Side-chain substitutions in a minibinder against a Mesorhizobium antitoxin domain

The starting design was a 92-residue helical minibinder. Its first helix lay across the target, with the second and fourth helices adding contacts. The target was the Antitoxin Xre/MbcA/ParS-like toxin-binding domain-containing protein from Mesorhizobium, possibly just one domain of it.

Target sequence: MNSPTRGALALDNLELRDRFVSEVPQLTSAEIGAQAGLKTKNPYATAARWKKAGNIFSVQHRGKEYFPAFQFREGRPHPTIKKALGALPPRLSAWQRAFWFMSTNGWLADKAPADMLDDPQSIIAAAEREGEEVVG

Starting design: MSEEEKFRMRLVDALADLIELLEEDEEEDPEIFEALTEHVEYIYELIRENAEKEELIREIRKLKREMDYYSRRKRNHREIEAIMAFLLEAVI

In silico complex, binder last:
Amino acid sequence: MNSPTRGALALDNLELRDRFVSEVPQLTSAEIGAQAGLKTKNPYATAARWKKAGNIFSVQHRGKEYFPAFQFREGRPHPTIKKALGALPPRLSAWQRAFWFMSTNGWLADKAPADMLDDPQSIIAAAEREGEEVVG
Amino acid sequence: MSEEEKFRMRLVDALADLIELLEEDEEEDPEIFEALTEHVEYIYELIRENAEKEELIREIRKLKREMDYYSRRKRNHREIEAIMAFLLEAVI
Repeated sequence: MNSPTRGALALDNLELRDRFVSEVPQLTSAEIGAQAGLKTKNPYATAARWKKAGNIFSVQHRGKEYFPAFQFREGRPHPTIKKALGALPPRLSAWQRAFWFMSTNGWLADKAPADMLDDPQSIIAAAEREGEEVVG
Repeated sequence: MSEEEKFRMRLVDALADLIELLEEDEEEDPEIFEALTEHVEYIYELIRENAEKEELIREIRKLKREMDYYSRRKRNHREIEAIMAFLLEAVI
């Protein structure tokens, strides 16, 4: 039996992801390679290596991979990204991580983590709090 | 993106993920699956109708208590707990 509400929820989620990708600056894998300025024959290799090492994350949308641009400074991953990803609950999806970085956070005085990357201690503490609310 | 849109996006994504996690065990406890899914769908309807934040918080806390009871021994209980915490953080 169909659930119209579940269908509406899924469609709404897809449309919100459309808006995220269009409104939040993104890089493709090839753009990351170009921006890094590293000599390589494979334009996608740098992004793949950094993602596997936990230095950056991506979201998948409509069959394409996007890397939110806030992760990068001067063509390289901001070191706070790896620290935050390591502190967030490992079970969160890539989209939940993206939304966490972009949403105002009460542990950060209602600032978004993406706007506070130069304060890694505050970011790590906020990320760890996401795992602790399960106890309450 | 406005703060209101970010708020809505976070909630909708978490609710969608909850449905997927509940579906992983649907066949084992179909009556529990239906009850929990109906509660998730109800919360989504409240979001669509722009219900007051305090009503959302109340219903999400009710859902968390139900999920804590249901998922305590399930293999995916940690994922459910993480999403419920993420959902509460979004509304508080």

Binder M9 and V12 rested against a largely nonpolar surface formed by target L9, L16, F20 and F99. Around them, binder E5, R8 and D13 made salt bridges with target R19, D12 and R17, respectively. All structures and outcomes here were computed, with each effect judged by comparing predicted interfaces rather than by measurement. Each variant was built on the current lead, initially the starting design.

The first variant was R61F, in helix 3, where the arginine had no steady contact with the target. In simulations of the complex, the variant was predicted to bind more favorably than the starting design, and it became the current lead. The phenylalanine lay against V134, V135 and G136 at the target's C-terminus, probably giving this nonpolar tail a surface to settle on.

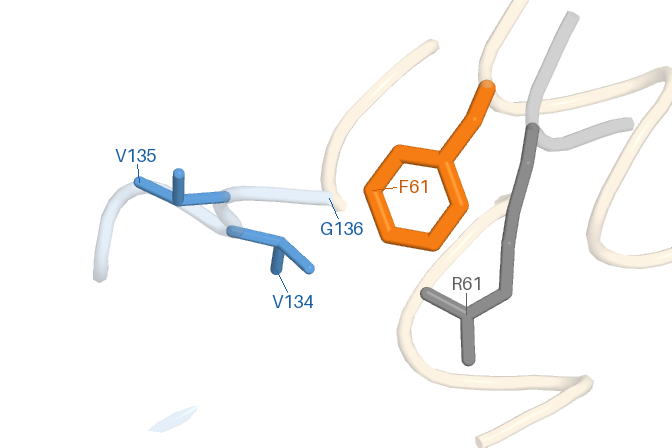
R61F is shown with target V134, V135 and G136, the old side chain in gray, the new one in orange and the target's residues in blue. Throughout, dashed lines are the polar contacts of just the one model drawn; the text follows the consensus of the predictions, so the two can differ.

I92S changed the binder's last residue, which leaned on target V134. Due to this substitution, the predicted interaction was undermined, and the lead was kept. The serine only grazed V134, suggesting that a small polar group was a poor replacement for isoleucine's greasy contact.

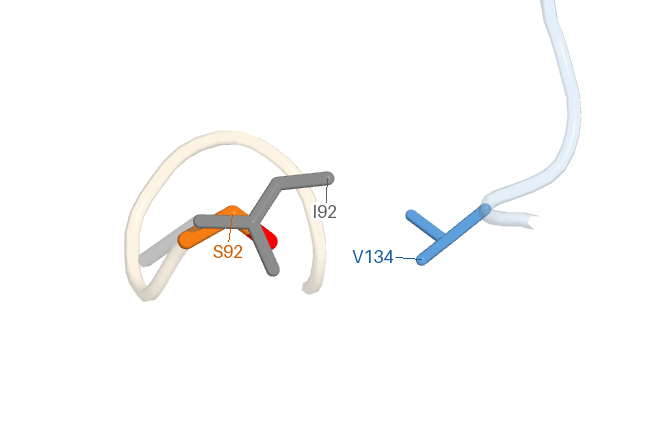
I92S is shown with target V134.

Next came E5K+R10I+D17N+I92F. Binder E5 had paired with target R19, R10 had touched target F99 and S103 and paired with E130, D17 had hydrogen-bonded to target Q96, and I92 had met target V134. Under this variant, binding was predicted to be disfavored. The lysine paired with target E23 but faced the like charge of R19, the isoleucine kept only S103, and the asparagine and phenylalanine made just glancing contacts. Any of these changes could have contributed.

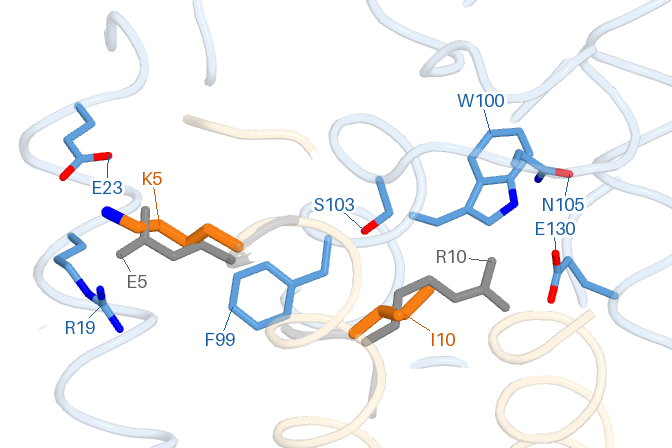
R10I and E5K are shown with target residues including R19, E23, F99, S103 and E130.

F86Q replaced a helix 4 ring that sat against target L92, Q96 and W100. Set against the current lead, the variant was a weaker predicted binder. The glutamine kept L92 and hydrogen-bonded to target E130, which apparently did not make up for the lost aromatic packing.

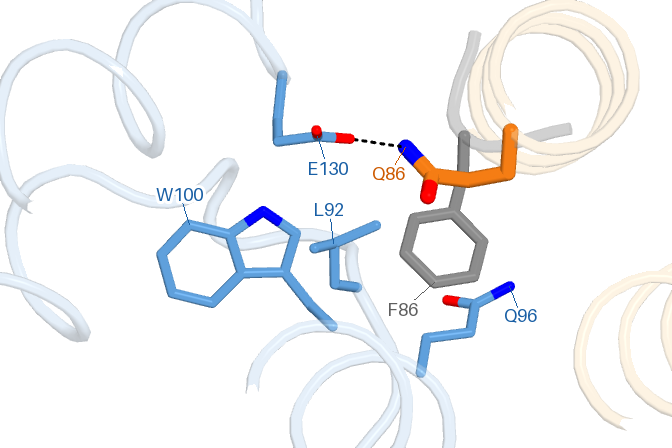
F86Q is shown with target L92, Q96, W100 and E130.

In R8V+V12D+E45M+I83V, binder R8 had paired with target D12, and V12 had nestled among target L9, D12, N13 and L16. Binder E45 had hydrogen-bonded to target T5, while I83 had only brushed target Q96. In simulations, the variant was predicted to bind far less favorably than the lead. The model could not place it reliably, so its contacts were unknown. Putting an aspartate among leucines and beside target D12 was a plausible cause, though it was not tested alone.

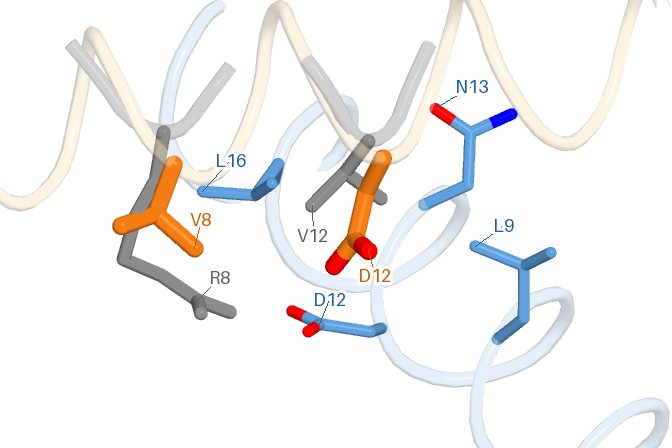
V12D and R8V, laid onto the earlier design's pose, are shown with target L9, D12, N13 and L16.

R8T+R10A+T37I+F86A altered the binder arginines that paired with target D12 and E130, a threonine at the fringe of target R6, and the ring against target L92, Q96 and W100. Due to these substitutions, the predicted interaction was severely undermined. No trustworthy binding pose emerged. Removing salt bridges and a large nonpolar side chain together may have left too little to hold the binder in place.

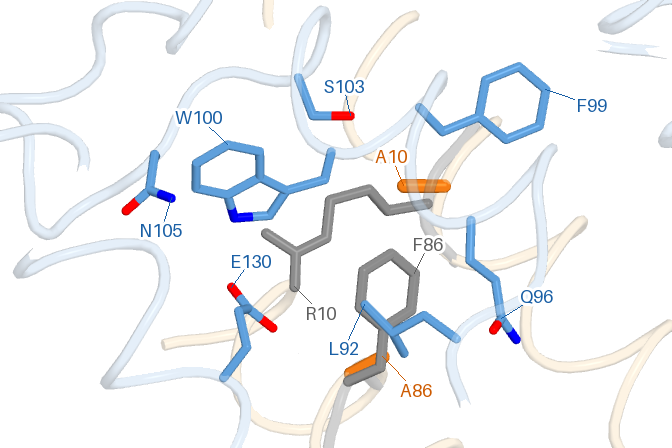
F86A and R10A, laid onto the earlier design's pose, are shown with target residues including L92, Q96, F99, W100 and E130.

R78K changed a helix 4 arginine that lay against target R91 despite their shared charge. Under this variant, the modelled interaction was disfavored. The lysine still touched R91, and small contacts shifted elsewhere, but none of this clearly explained the decline.

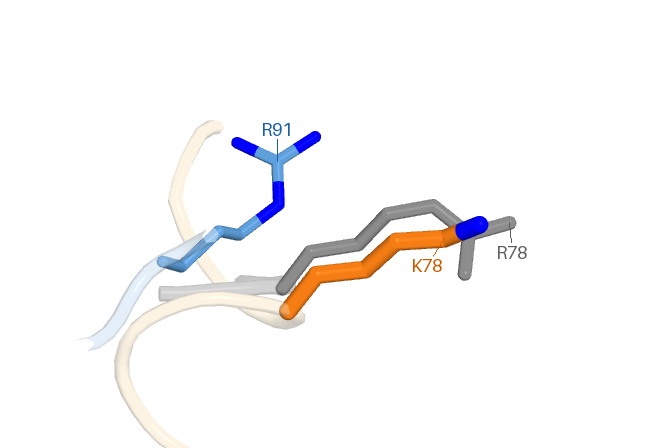
R78K is shown with target R91.

D13A shortened a helix 1 residue that paired with target R17 and touched F99. Set against the lead, it was a much weaker predicted binder. The alanine still reached F99, but the salt bridge was gone, and binder R78 lost touch with target R91. The size of the drop from a single substitution suggested that the charge pair was an anchor.

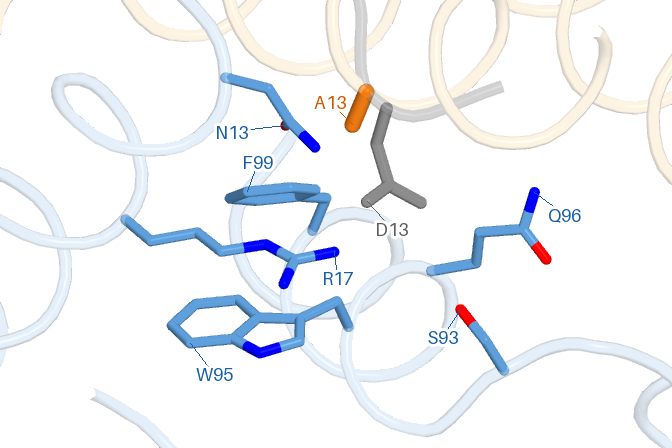
D13A is shown with target residues including R17, Q96 and F99.

E45L replaced the helix 2 glutamate that touched and hydrogen-bonded to target T5. In simulations, this variant was predicted to bind less favorably than the lead. Leucine kept the contact but could not accept a hydrogen bond, so the threonine's hydroxyl probably preferred a polar partner.

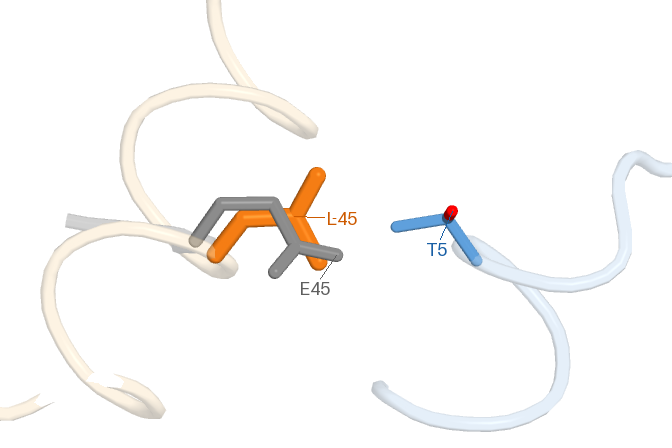
E45L is shown with target T5.

F86A, now on its own, removed the binder ring beside target L92, Q96 and W100. Due to this substitution, the predicted interaction was greatly weakened. The alanine hardly reached target L92 and E130, probably leaving a gap. This loss alone could have accounted for much of the decline in the earlier combination containing it.

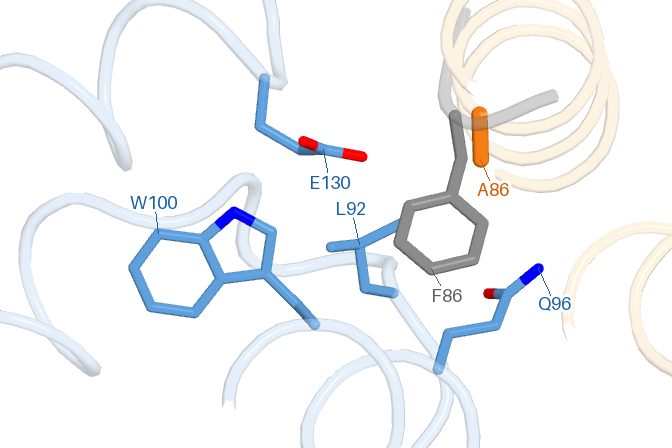
F86A is shown with target L92, Q96, W100 and E130.

E89H changed a helix 4 glutamate that hydrogen-bonded to target W107 and touched V134 and the like-charged E130. Under this variant, binding was predicted to be favored, and it became the current lead, carrying R61F+E89H. The histidine gave up the W107 bond but hydrogen-bonded to the backbone of target R129 and E132 while resting against R129, E130 and V134. It likely helped by replacing a negative charge with a hydrogen-bond donor beside an acidic stretch.

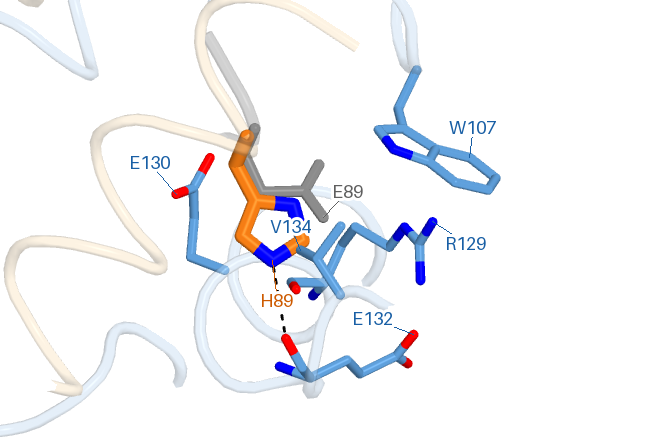
E89H is shown with target W107, R129, E130, E132 and V134.

K6H altered a helix 1 residue with a backbone hydrogen bond to target S103. Set against the new lead, the variant was a weaker predicted binder. The histidine touched target M102 and S103 and bonded to the M102 backbone, and salt bridges appeared elsewhere. These contacts did not account for the loss.

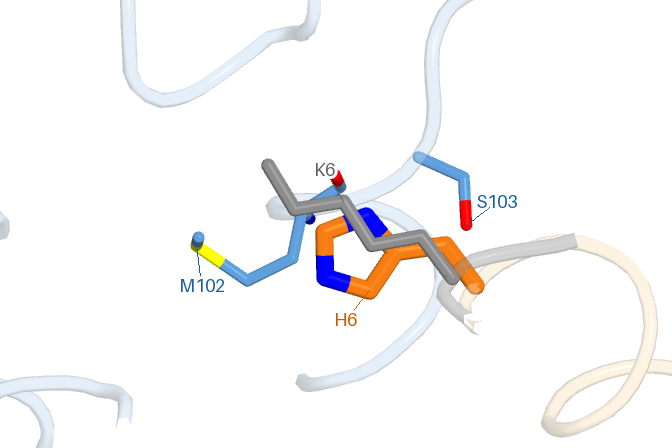
K6H is shown with target M102 and S103.

In R10A+D13N+F33Y+F86G, binder R10 and D13 had paired with target E130 and R17, F33 had skimmed target R6, and F86 had covered target L92 and Q96. In simulations, the variant was predicted to bind far less favorably than the lead. The tyrosine gained a hydrogen bond to target R6, but the alanine lost its salt bridge, the asparagine held R17 by only a hydrogen bond, and the glycine had no steady contact. The result agreed with the single substitutions at binder positions 13 and 86, without separating their shares.

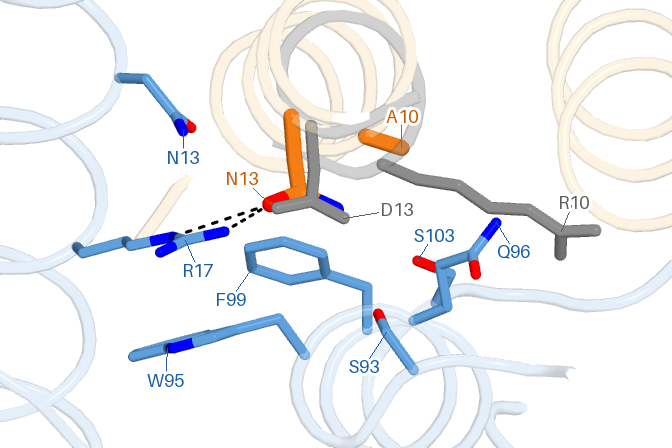
D13N and R10A are shown with target residues including R17, F99 and S103.

F86W enlarged the binder ring lying against target L92 and Q96. Due to this substitution, the predicted interaction was undermined. Tryptophan kept both neighbors and also reached target W100 and E130, so lost contact at this position was not the explanation. With glutamine and alanine also faring worse, the site seemed to suit phenylalanine's particular size and shape.

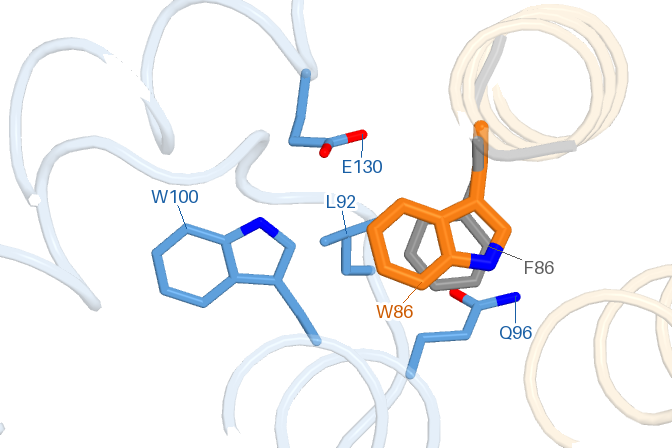
F86W is shown with target L92, Q96, W100 and E130.

R78V returned to the binder arginine beside target R91. Under this variant, predicted binding was essentially unaffected, and the lead was kept. Valine preserved the contact without the like charge. Since this brought no gain and lysine had fared worse, charge repulsion did not appear to govern this position.

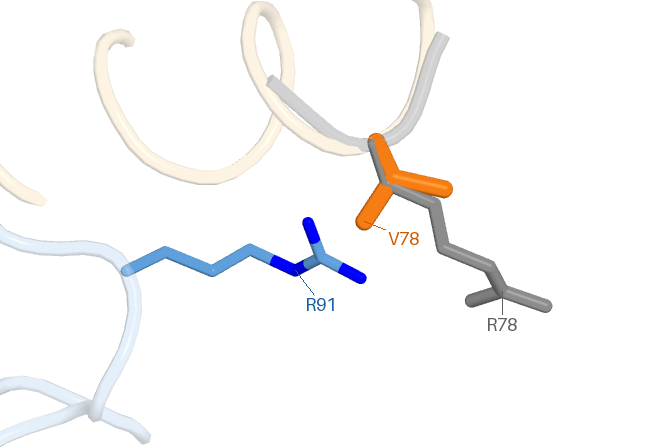
R78V is shown with target R91.

In M1P+K6M+E38K+K64R, binder M1 had touched target F20 and E23, with a backbone hydrogen bond to the latter, and K6 had bonded to target S103. Binder E38 had no steady contact, and K64 had only brushed target V134. Set against the lead, this variant was a stronger predicted binder, and all four substitutions were carried forward. The proline met target E23 and V24, the methionine settled against target F20, F99 and M102, and the arginine hydrogen-bonded to the target V134 backbone. Binder K38 stayed clear of the target, and binder R10 lost its salt bridge. Better nonpolar packing and a further hold on the tail were plausible reasons, but no substitution was isolated.

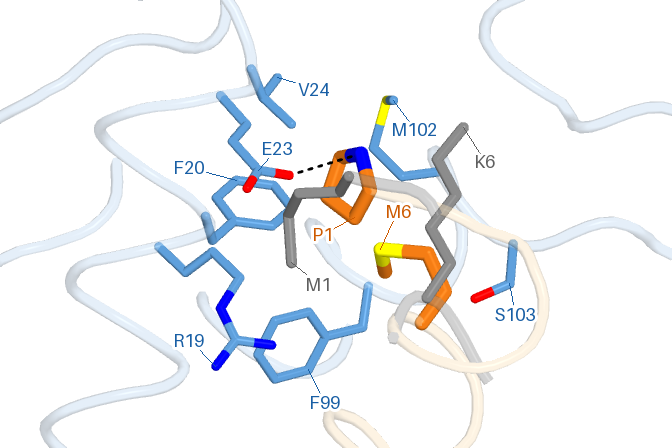
M1P and K6M are shown with target residues including F20, E23, V24, F99 and M102.

M9L+V12N+E41Y+E45T involved helices 1 and 2. Binder M9 had spanned target L16, R19, F20 and F99, and V12 had sat among target L9, D12, N13 and L16. Binder E41 had bonded to target S3 and paired with R6, and E45 had bonded to target T5. In simulations, the variant was predicted to bind far less favorably than the lead. The leucine kept only L16 and F99, the asparagine only L9 and L16, the tyrosine touched T5, R6 and L9 without polar bonds, and the threonine lost steady contact. Thinner central packing and lost polar bonds probably added up.

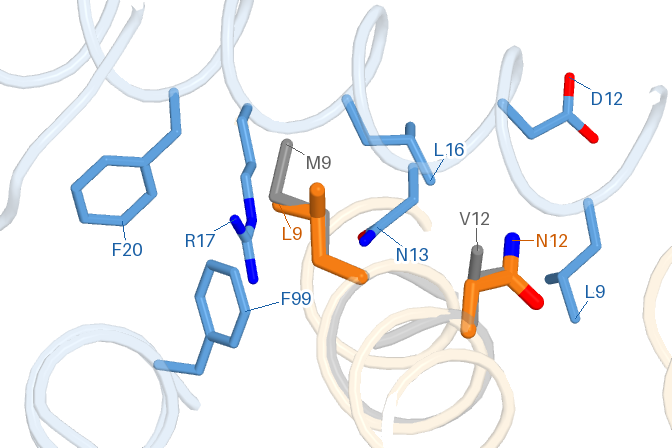
M9L and V12N are shown with target residues including L9, L16, F20 and F99.

In M6P+L15Y+R64V+F86L, binder M6 had lain against target F20, F99 and M102, L15 against target L9, and F86 against target L92 and Q96, while R64 had bonded to target V134. Due to these substitutions, the predicted interaction was severely undermined. The model found no dependable arrangement for the complex. Proline may have distorted helix 1, but the other substitutions also changed contacting residues.

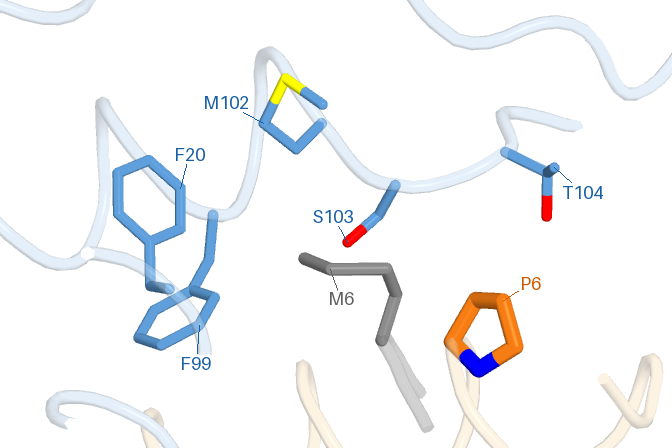
M6P, laid onto the earlier design's pose, is shown with target residues including F20, F99 and M102.

The best design overall carried M1P+K6M+E38K+R61F+K64R+E89H. It was predicted to bind far more favorably than the starting design, with a confidently modelled interface.

Final design: PSEEEMFRMRLVDALADLIELLEEDEEEDPEIFEALTKHVEYIYELIRENAEKEELIREIFKLRREMDYYSRRKRNHREIEAIMAFLLHAVI

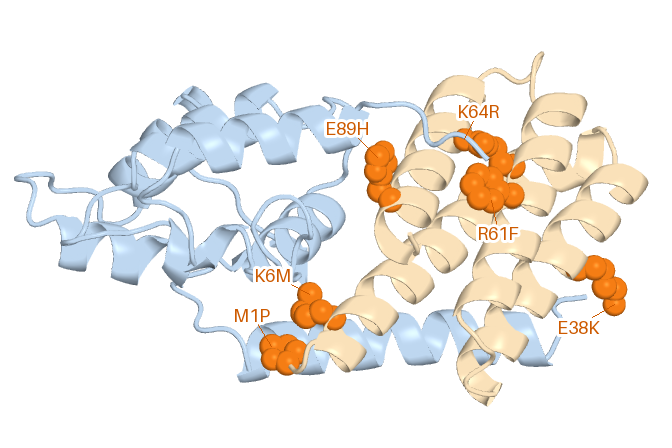
The whole final complex is shown with the target in pale blue, the binder in pale orange and the side chains that differ from the start as orange spheres.

For this target, the predictions favored a nonpolar face on helix 1, with binder M6, M9 and V12 covering target L9, L16, F20, F99 and M102, though the evidence for those side chains came from combined substitutions. Single substitutions gave firmer support for aspartate at binder position 13 facing target R17, glutamate at 45 facing target T5, and phenylalanine at 86 against target L92 and Q96. Around the target's C-terminal tail, the predictions favored phenylalanine at binder position 61, isoleucine at 92, and histidine at 89 to bond with the backbone, with arginine at 64 a possible help.

The predictions argued against removing the charge at binder position 13, shrinking or enlarging the ring at 86, and placing histidine at 6 or lysine at 78, although valine at 78 was tolerated. Less certainly, they disfavored polar side chains at 12 and proline within helix 1. Extra contacts alone did not ensure stronger predicted binding.